Researcher: The target is Protein yippee-like from Lipomyces: MYQSDIAAYRCRCAQFILAITPPISNLPHRDPSICGVPSIVIPRNDGRCVFIINADRDRKPTNLRRKDGNDERWFMYHCPRCNLAVAYDTADKEAAYTYILESALLRMDVD

The starting nanobody, numbered sequentially along its chain, is: QVQLVESGGGLVQAGGSLRLSCAASGSISDAGQLGWYRQAPGKQRELVAAILGGTTIIYADSVKGRFTLSRDNAKNTVYLQMNSLKPEDTAVYYCNVLLRDVYWGQGTQVTVSS

Structure prediction before any mutation:
């Protein structure tokens, strides 16, 4: 018996942003010692996650100064309705991961 | 509901400085995101600088080294210090705060003449 549950998430402004299996509650958080911004890790291309993200991805990076003094480049995703930052990649092409800014999203099917 | 009021915009010569302020009508200490976006005529609104996760500050590449984002939680105010201004910085600047809901200010015009 095959069961596939798709979890859906919306921006705080109500715009649909993410459909994913498994739910982001089942995915790991980015190591806070590396990045102090709470981020859910979506692994791309490993067969465990299938997702669609409805957000505008910046073509140019935004710089993050980490607490350890190192710079990191983020390619931000923005809500297409209100432009709130909702996710980021740390690589321009062939990113191994996409990171979700969990505080920007609400799960749609948990009301 | 939280209201955001921007101030500090205006006309300035290239190379000059401005300091933008965004006063919130309620506490911003628990904000998941807070900072500044800008929109030039005919362009999409873009992120300028933001504090994420309470302590991590990010900057657009175009403003890194020239702009400094800060906040004063006691005054419920977010600041953007803008130095070495260029004509390309001309835009309406909007304050943004993410609490339970997302809030935007009305915008303040910054015009940098050459």
């Amino acid at each position: 018996m095959y069961q596939s549950d798709i979890a859906a998430y919306r921006c705080r402004c109500a715009q649909f942003i993410l459909a994913i299996t498994p739910p982001i509650s089942n995915l790991p958080h980015r190591d806070p010692s590396i990045c102090g911004v709470p981020s859910i890790v979506i692994p791309r291309n490993d067969g465990r996650c299938v997702f669609i993200i409805n957000a505008d991805r910046d073509r140019k990076p935004t710089n993050l100064r980490r607490k350890d003094g190192n710079d990191e480049r983020w390619f931000m995703y923005h809500c297409p309705r209100c432009n709130l930052a909702v996710a980021y990649d740390t690589a321009d092409k062939e990113a191994a991961y996409t990171y979700i800014l969990e505080s920007a999203l609400l799960r749609m099917d948990v009301d | 509901q939280v209201q955001l009021v921007e101030s500090g915009g205006g006309l300035v010569q290239a190379g000059g400085s401005l300091r933008l302020s965004c006063a919130a009508s309620g506490s911003i200490s628990d904000a998941g995101q807070l900072g500044w976006y800008r929109q030039a005529p005919g362009k999409q609104r873009e992120l300028v600088a933001a504090i994420l996760g309470g302590t991590t500050i990010i900057y657009a590449d175009s403003v890194k080294g020239r702009f400094t984002l800060s906040r004063d939680n006691a005054k419920n105010t977010v600041y953007l210090q803008m130095n070495s201004l260029k004509p390309e910085d001309t835009a309406v600047y909007y304050c943004n705060v993410l609490l339970r809901d997302v809030y935007w200010g009305q915008g303040t015009q910054v015009t940098v003449s050459s």

Modeller: Every structure and every effect on binding described here is computed, not measured in an experiment.

Researcher: What does Q33F do? The binder's Q33, in CDR1, lies against target L84 and A85 and hydrogen-bonds to the A85 backbone.

Modeller: It underperforms the parent sequence in silico by a wide margin, and the replacement is dropped. No reliable binding arrangement is predicted. Phenylalanine is bulkier and its side chain cannot hydrogen-bond, so losing the link to A85 is a plausible cause.

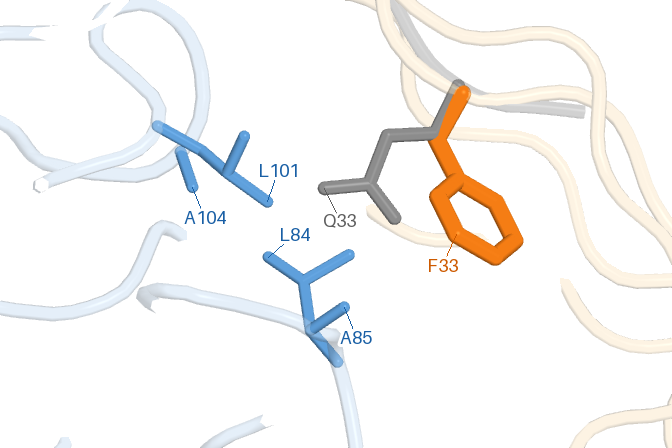
Q33F beside target L84, A85, L101 and A104, with the old side chain gray, the new one orange and target residues blue. These views use one predicted model apiece and draw its polar contacts as dashes; the text goes by what most predictions agree on, which may be fewer bonds.

Researcher: And L99I/V102T in CDR3? L99 has no consistent partner, while V102 rests against target C13.

Modeller: This mutant falls far short in silico, with no dependable placement on the target, so the parent sequence stays. Threonine may be too polar for the valine's spot, or branching at 99 may disturb the loop.

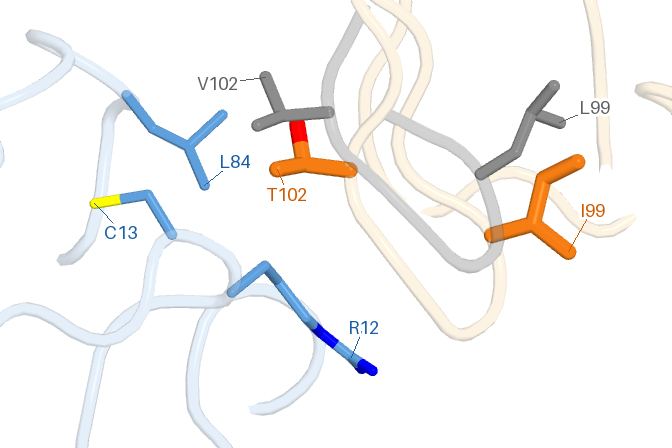
L99I/V102T near target R12, C13 and L84.

Researcher: Next is G32H/R100E. G32 in CDR1 only grazes target S103, and R100 in CDR3 only grazes target R12.

Modeller: It outperforms in silico and becomes the parent sequence. H32 now rests against S103 and E100 makes a backbone hydrogen bond to R12, though Q33 loses its contact with target L84. Histidine may fill space that glycine leaves empty, and glutamate may relieve repulsion from R12.

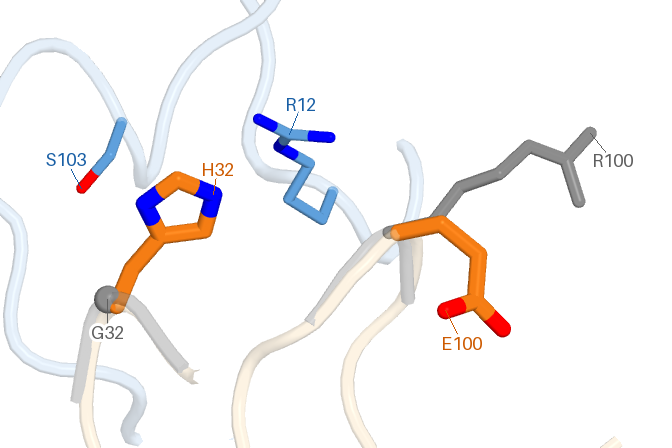
G32H/R100E with target R12 and S103.

Researcher: What about E100R alone, given that backbone bond to target R12?

Modeller: The two are about level in silico, and E100 is kept. Arginine makes the same backbone bond, so charge seems to matter little here. That points to H32 as the source of the previous gain.

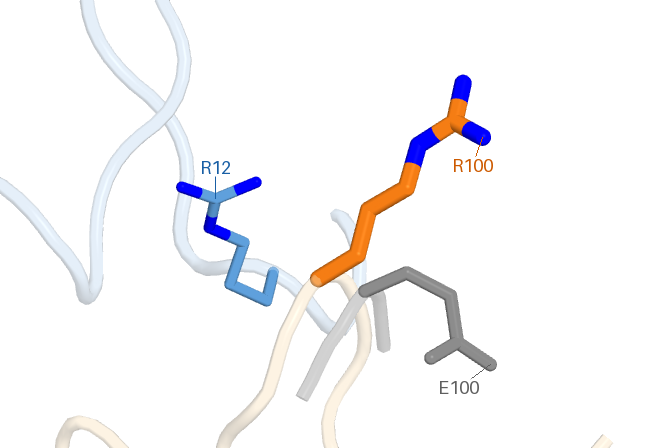
E100R next to target R12.

Researcher: Suppose Q33F/E100R, where Q33 bonds to the target's A85 backbone and E100 to its R12.

Modeller: That underperforms heavily in silico and is discarded. The complex cannot be modelled with confidence. Since E100R alone is neutral, phenylalanine at 33 is the likely cause.

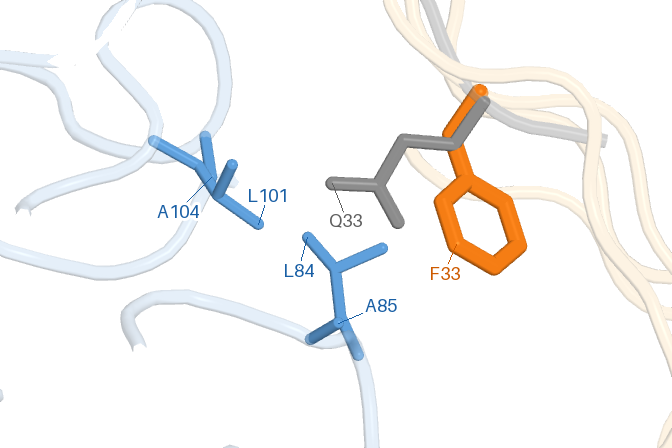
Q33F among target L84, A85, L101 and A104.

Researcher: How does I58V/L98Y fare? I58 in CDR2 touches T62 and M76 on the target's strands, and L98 in CDR3 touches target R12, L84 and A104.

Modeller: It roughly matches the parent sequence in silico and is not adopted. V58 meets target L64 and W74, while Y98 lies against N83 and L84 and hydrogen-bonds to the target backbone from C82 to L84. H32 trades S103 for R12 and Q33 regains L84, but the binder's Y37 loses its bond to A85 and E100 its bond to R12. Gains and losses appear to cancel.

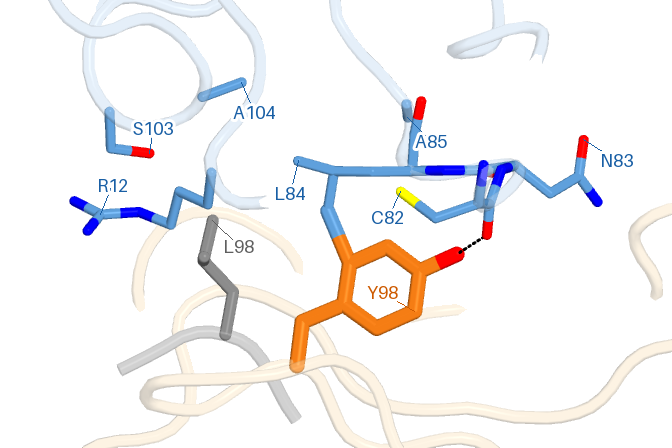
L98Y with target R12, C82, N83, L84, A85 and A104.

Researcher: Now G53D/N96L. G53 in CDR2 skims target G36 and P38, and N96 in CDR3 skims target L84.

Modeller: In silico this pair outperforms the parent sequence, and both replacements carry forward. D53 settles against P38, and L96 against L84. Leucine is a natural nonpolar partner for another leucine, and aspartate offers surface that glycine lacks. Either or both could be responsible.

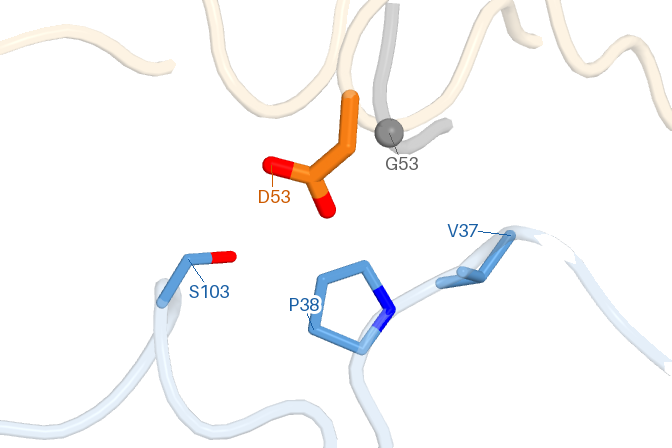
G53D near target V37, P38 and S103.

Researcher: What happens with T56S/I58L in CDR2? T56 touches target V37 and L64, and I58 now touches L64 and W74.

Modeller: The mutant outperforms in silico and takes over as the parent sequence. S56 keeps L64, gives up V37 and hydrogen-bonds to the backbone of target C35. L58 reaches M76 as well as L64 and W74. Leucine's shape may suit this hydrophobic patch, although its share cannot be separated from serine's.

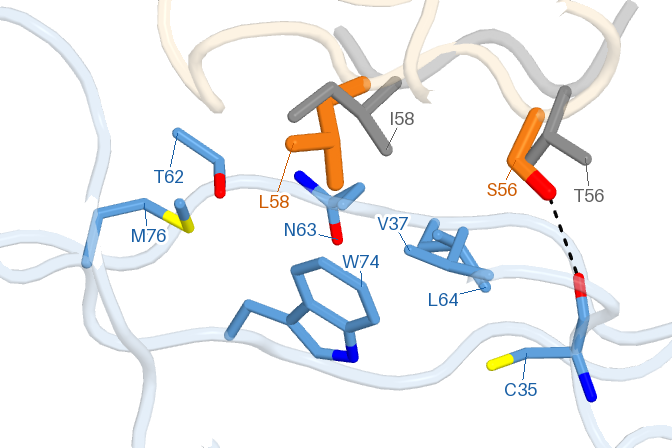
T56S/I58L with target C35, V37, L64, W74 and M76.

Researcher: And L58K/E100L? L58 covers target L64, W74 and M76, and E100 has its backbone bond to target R12.

Modeller: It underperforms badly in silico, so neither replacement is kept. No trustworthy complex emerges. Lysine's charge would probably be costly on that nonpolar patch, though leucine at 100 may contribute.

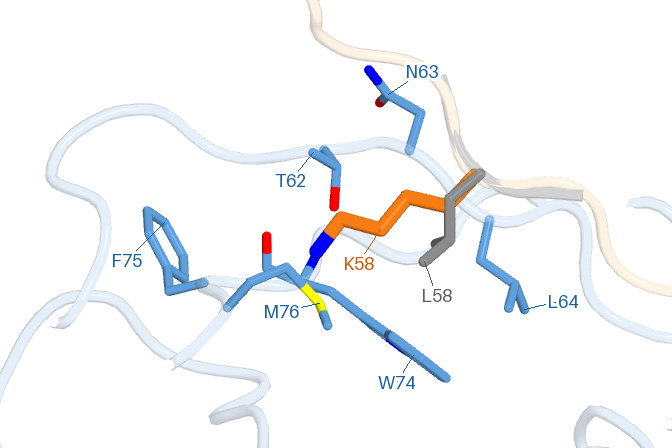
L58K, overlaid on the parent sequence's pose, with target T62, L64, W74 and M76.

Researcher: Take L58S/D101G, with L58 on the same patch and D101 in CDR3 just brushing target R12.

Modeller: This one underperforms in silico, and the parent sequence stands. S58 hydrogen-bonds to target T62 but leaves the hydrophobic residues, and G101 has no regular partner. The binder's V102 picks up R12 and C82, while its Y37 loses packing with N83. The new bond probably cannot repay the lost nonpolar contact, although the glycine could also loosen CDR3.

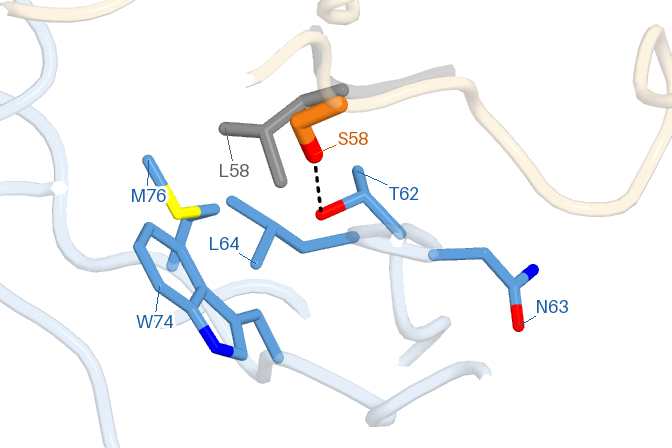
L58S with target T62, L64, W74 and M76.

Researcher: What of Y59E? Y59 in CDR2 pairs backbone to backbone with target N63.

Modeller: Glutamate outperforms tyrosine in silico, so E59 joins the parent sequence. The backbone bond persists, L58 gains target T62, and V102 gains R12. Meanwhile the binder's Y37 loses H78, and its D61 and K64 lose N63. These shifts don't clearly explain the gain.

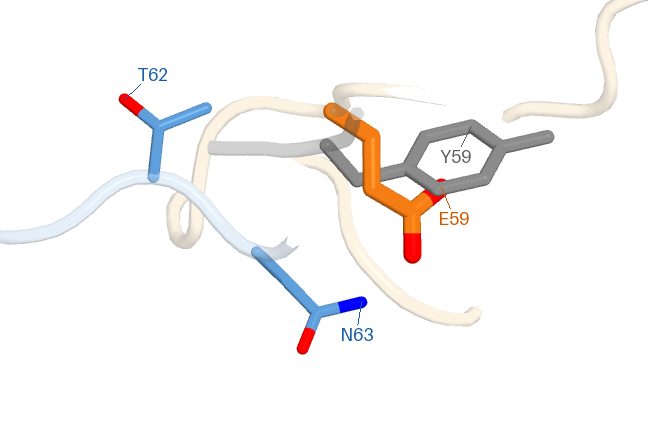
Y59E beside target T62 and N63.

Researcher: Consider L58W/V102D. L58 now touches target T62, L64, W74 and M76, and V102 touches target R12 and L84.

Modeller: It underperforms sharply in silico and is set aside. W58 keeps leucine's partners, but D102 only grazes R12. The binder's R45 gains a bond to the C82 backbone, yet its Y37 loses N83 and its I57 loses a backbone bond with target R65. Tryptophan may push the paired strands apart, and aspartate is likely a poor neighbour for L84.

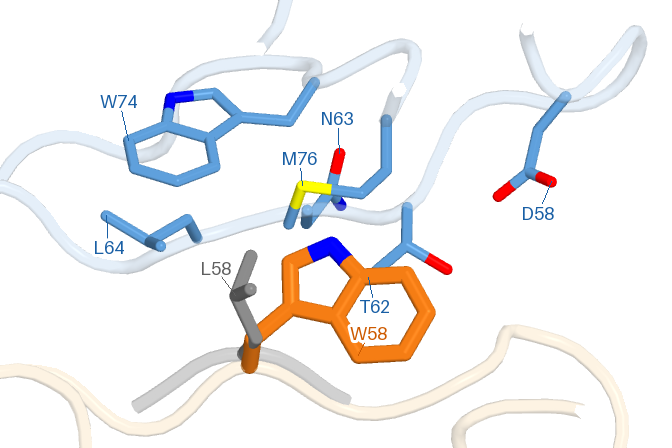
L58W with target T62, L64, W74 and M76.

Researcher: What about the isomers, L58I/L98I? L58 has those same partners, and L98 touches target R12 and A104.

Modeller: The mutant lags far behind in silico, and both leucines stay. I58 misses M76, and I98 exchanges A104 for L84. The binder's D61 gains target P61 and N63, but Q33 loses its A85 bond and Y37 its packing with N83. An earlier parent sequence accommodates I58, so I suspect I98, whose branch near the backbone may shift the binder.

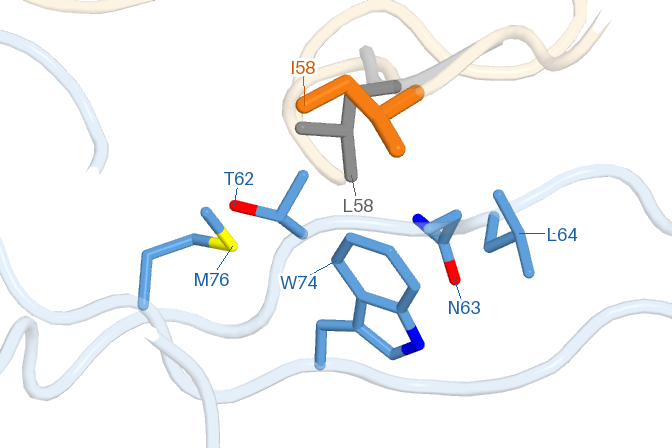
L58I with target T62, L64, W74 and M76.

Researcher: And Q33R/L58F? Q33 holds the target's A85 backbone, and L58 sits on the patch around target W74.

Modeller: A large underperformance in silico leaves the parent sequence unchanged. The prediction finds no convincing way to place this mutant. Arginine may be too long to reproduce glutamine's bond, and phenylalanine may fit poorly too.

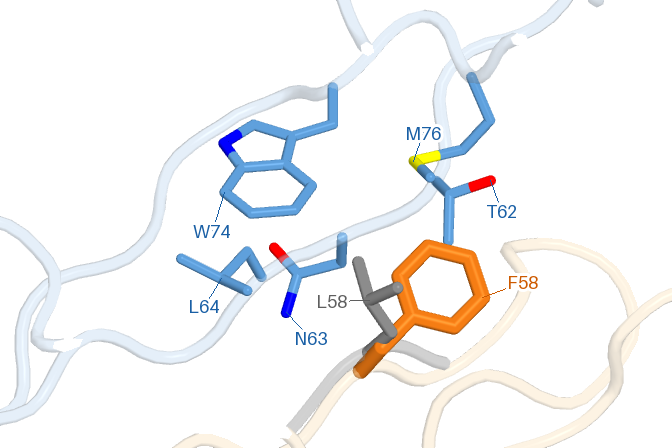
L58F, superimposed on the parent sequence's pose, with target T62, L64, W74 and M76.

Researcher: How about T55R/L58F? T55 in CDR2 hydrogen-bonds to the backbone of target G36, and L58 touches target T62, L64, W74 and M76.

Modeller: This too underperforms greatly in silico and is not kept. R55 loses the bond and merely skims target G36 and K67, while F58 retains leucine's partners and adds N63. The lost bond is a plausible cause, but F58 is never tested alone.

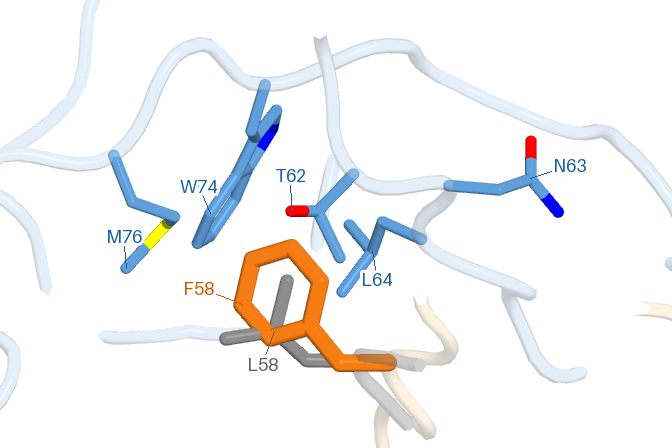
L58F with target T62, N63, L64, W74 and M76.

Researcher: What does L98I/V102G do? L98 touches target R12 and A104, and V102 touches R12 and L84.

Modeller: It underperforms by a long way in silico, so the parent sequence remains. I98 again swaps A104 for L84, and G102 hardly reaches R12. E59 gains a salt bridge with target R65, but Q33 loses A85 and Y37 loses N83. Both I98 mutants weaken those anchors, which suggests a shared cause, though removing valine's side chain may add to it.

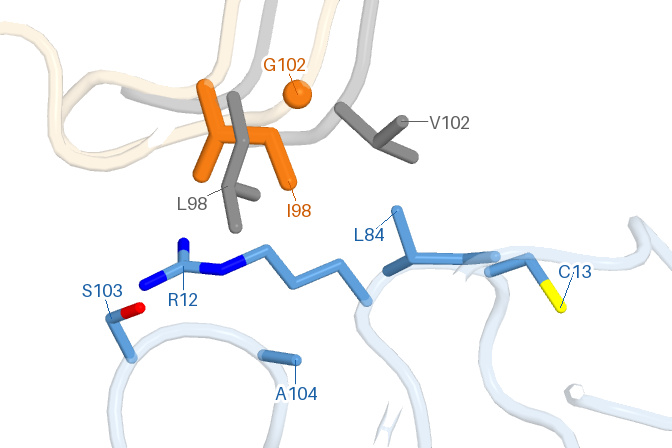
L98I/V102G with target R12, C13, L84, S103 and A104.

Researcher: Which design is best overall?

Modeller: The one carrying G32H/G53D/T56S/I58L/Y59E/N96L/R100E far outperforms the start in silico, with a confidently predicted interface: QVQLVESGGGLVQAGGSLRLSCAASGSISDAHQLGWYRQAPGKQRELVAAILDGTSILEADSVKGRFTLSRDNAKNTVYLQMNSLKPEDTAVYYCLVLLEDVYWGQGTQVTVSS

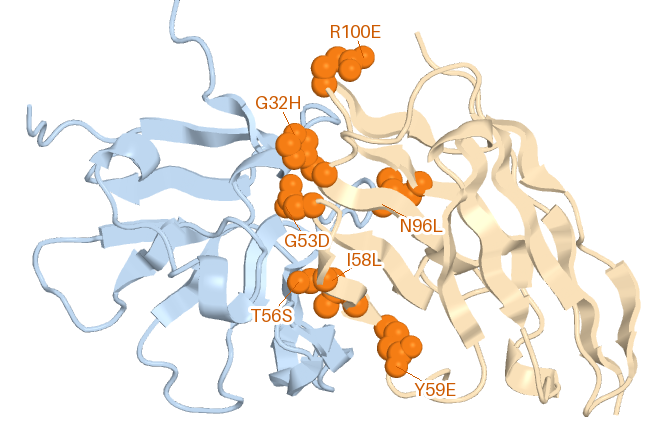
The whole final complex, with the target pale blue, the binder pale orange and side chains that differ from the start as orange spheres.

Researcher: What does this target want from a binder?

Modeller: The predictions favor a CDR2 that pairs through its backbone at 57 and 59 with target R65 and N63, preferably with glutamate at 59. Leucine at 58 covers target L64, W74 and M76, while L52, D53 and T55 meet the target loop from G36 to P38. S56 lies against L64, and framework K64 forms a salt bridge with target D71.

On the other side, they favor Q33 and Y37 hydrogen-bonding to the target backbone at A85, with Y37 also holding N83, and histidine at 32 against S103. Nonpolar L96, L98 and V102 cover the area around target L84, A104 and R12. Position 100 accepts either charge.

They disfavor phenylalanine at 33 most clearly. With less certainty, because these replacements come in pairs, they argue against arginine at 33 or 55, polar or aromatic residues at 58, isoleucine at 98, and polar residues or glycine at 102.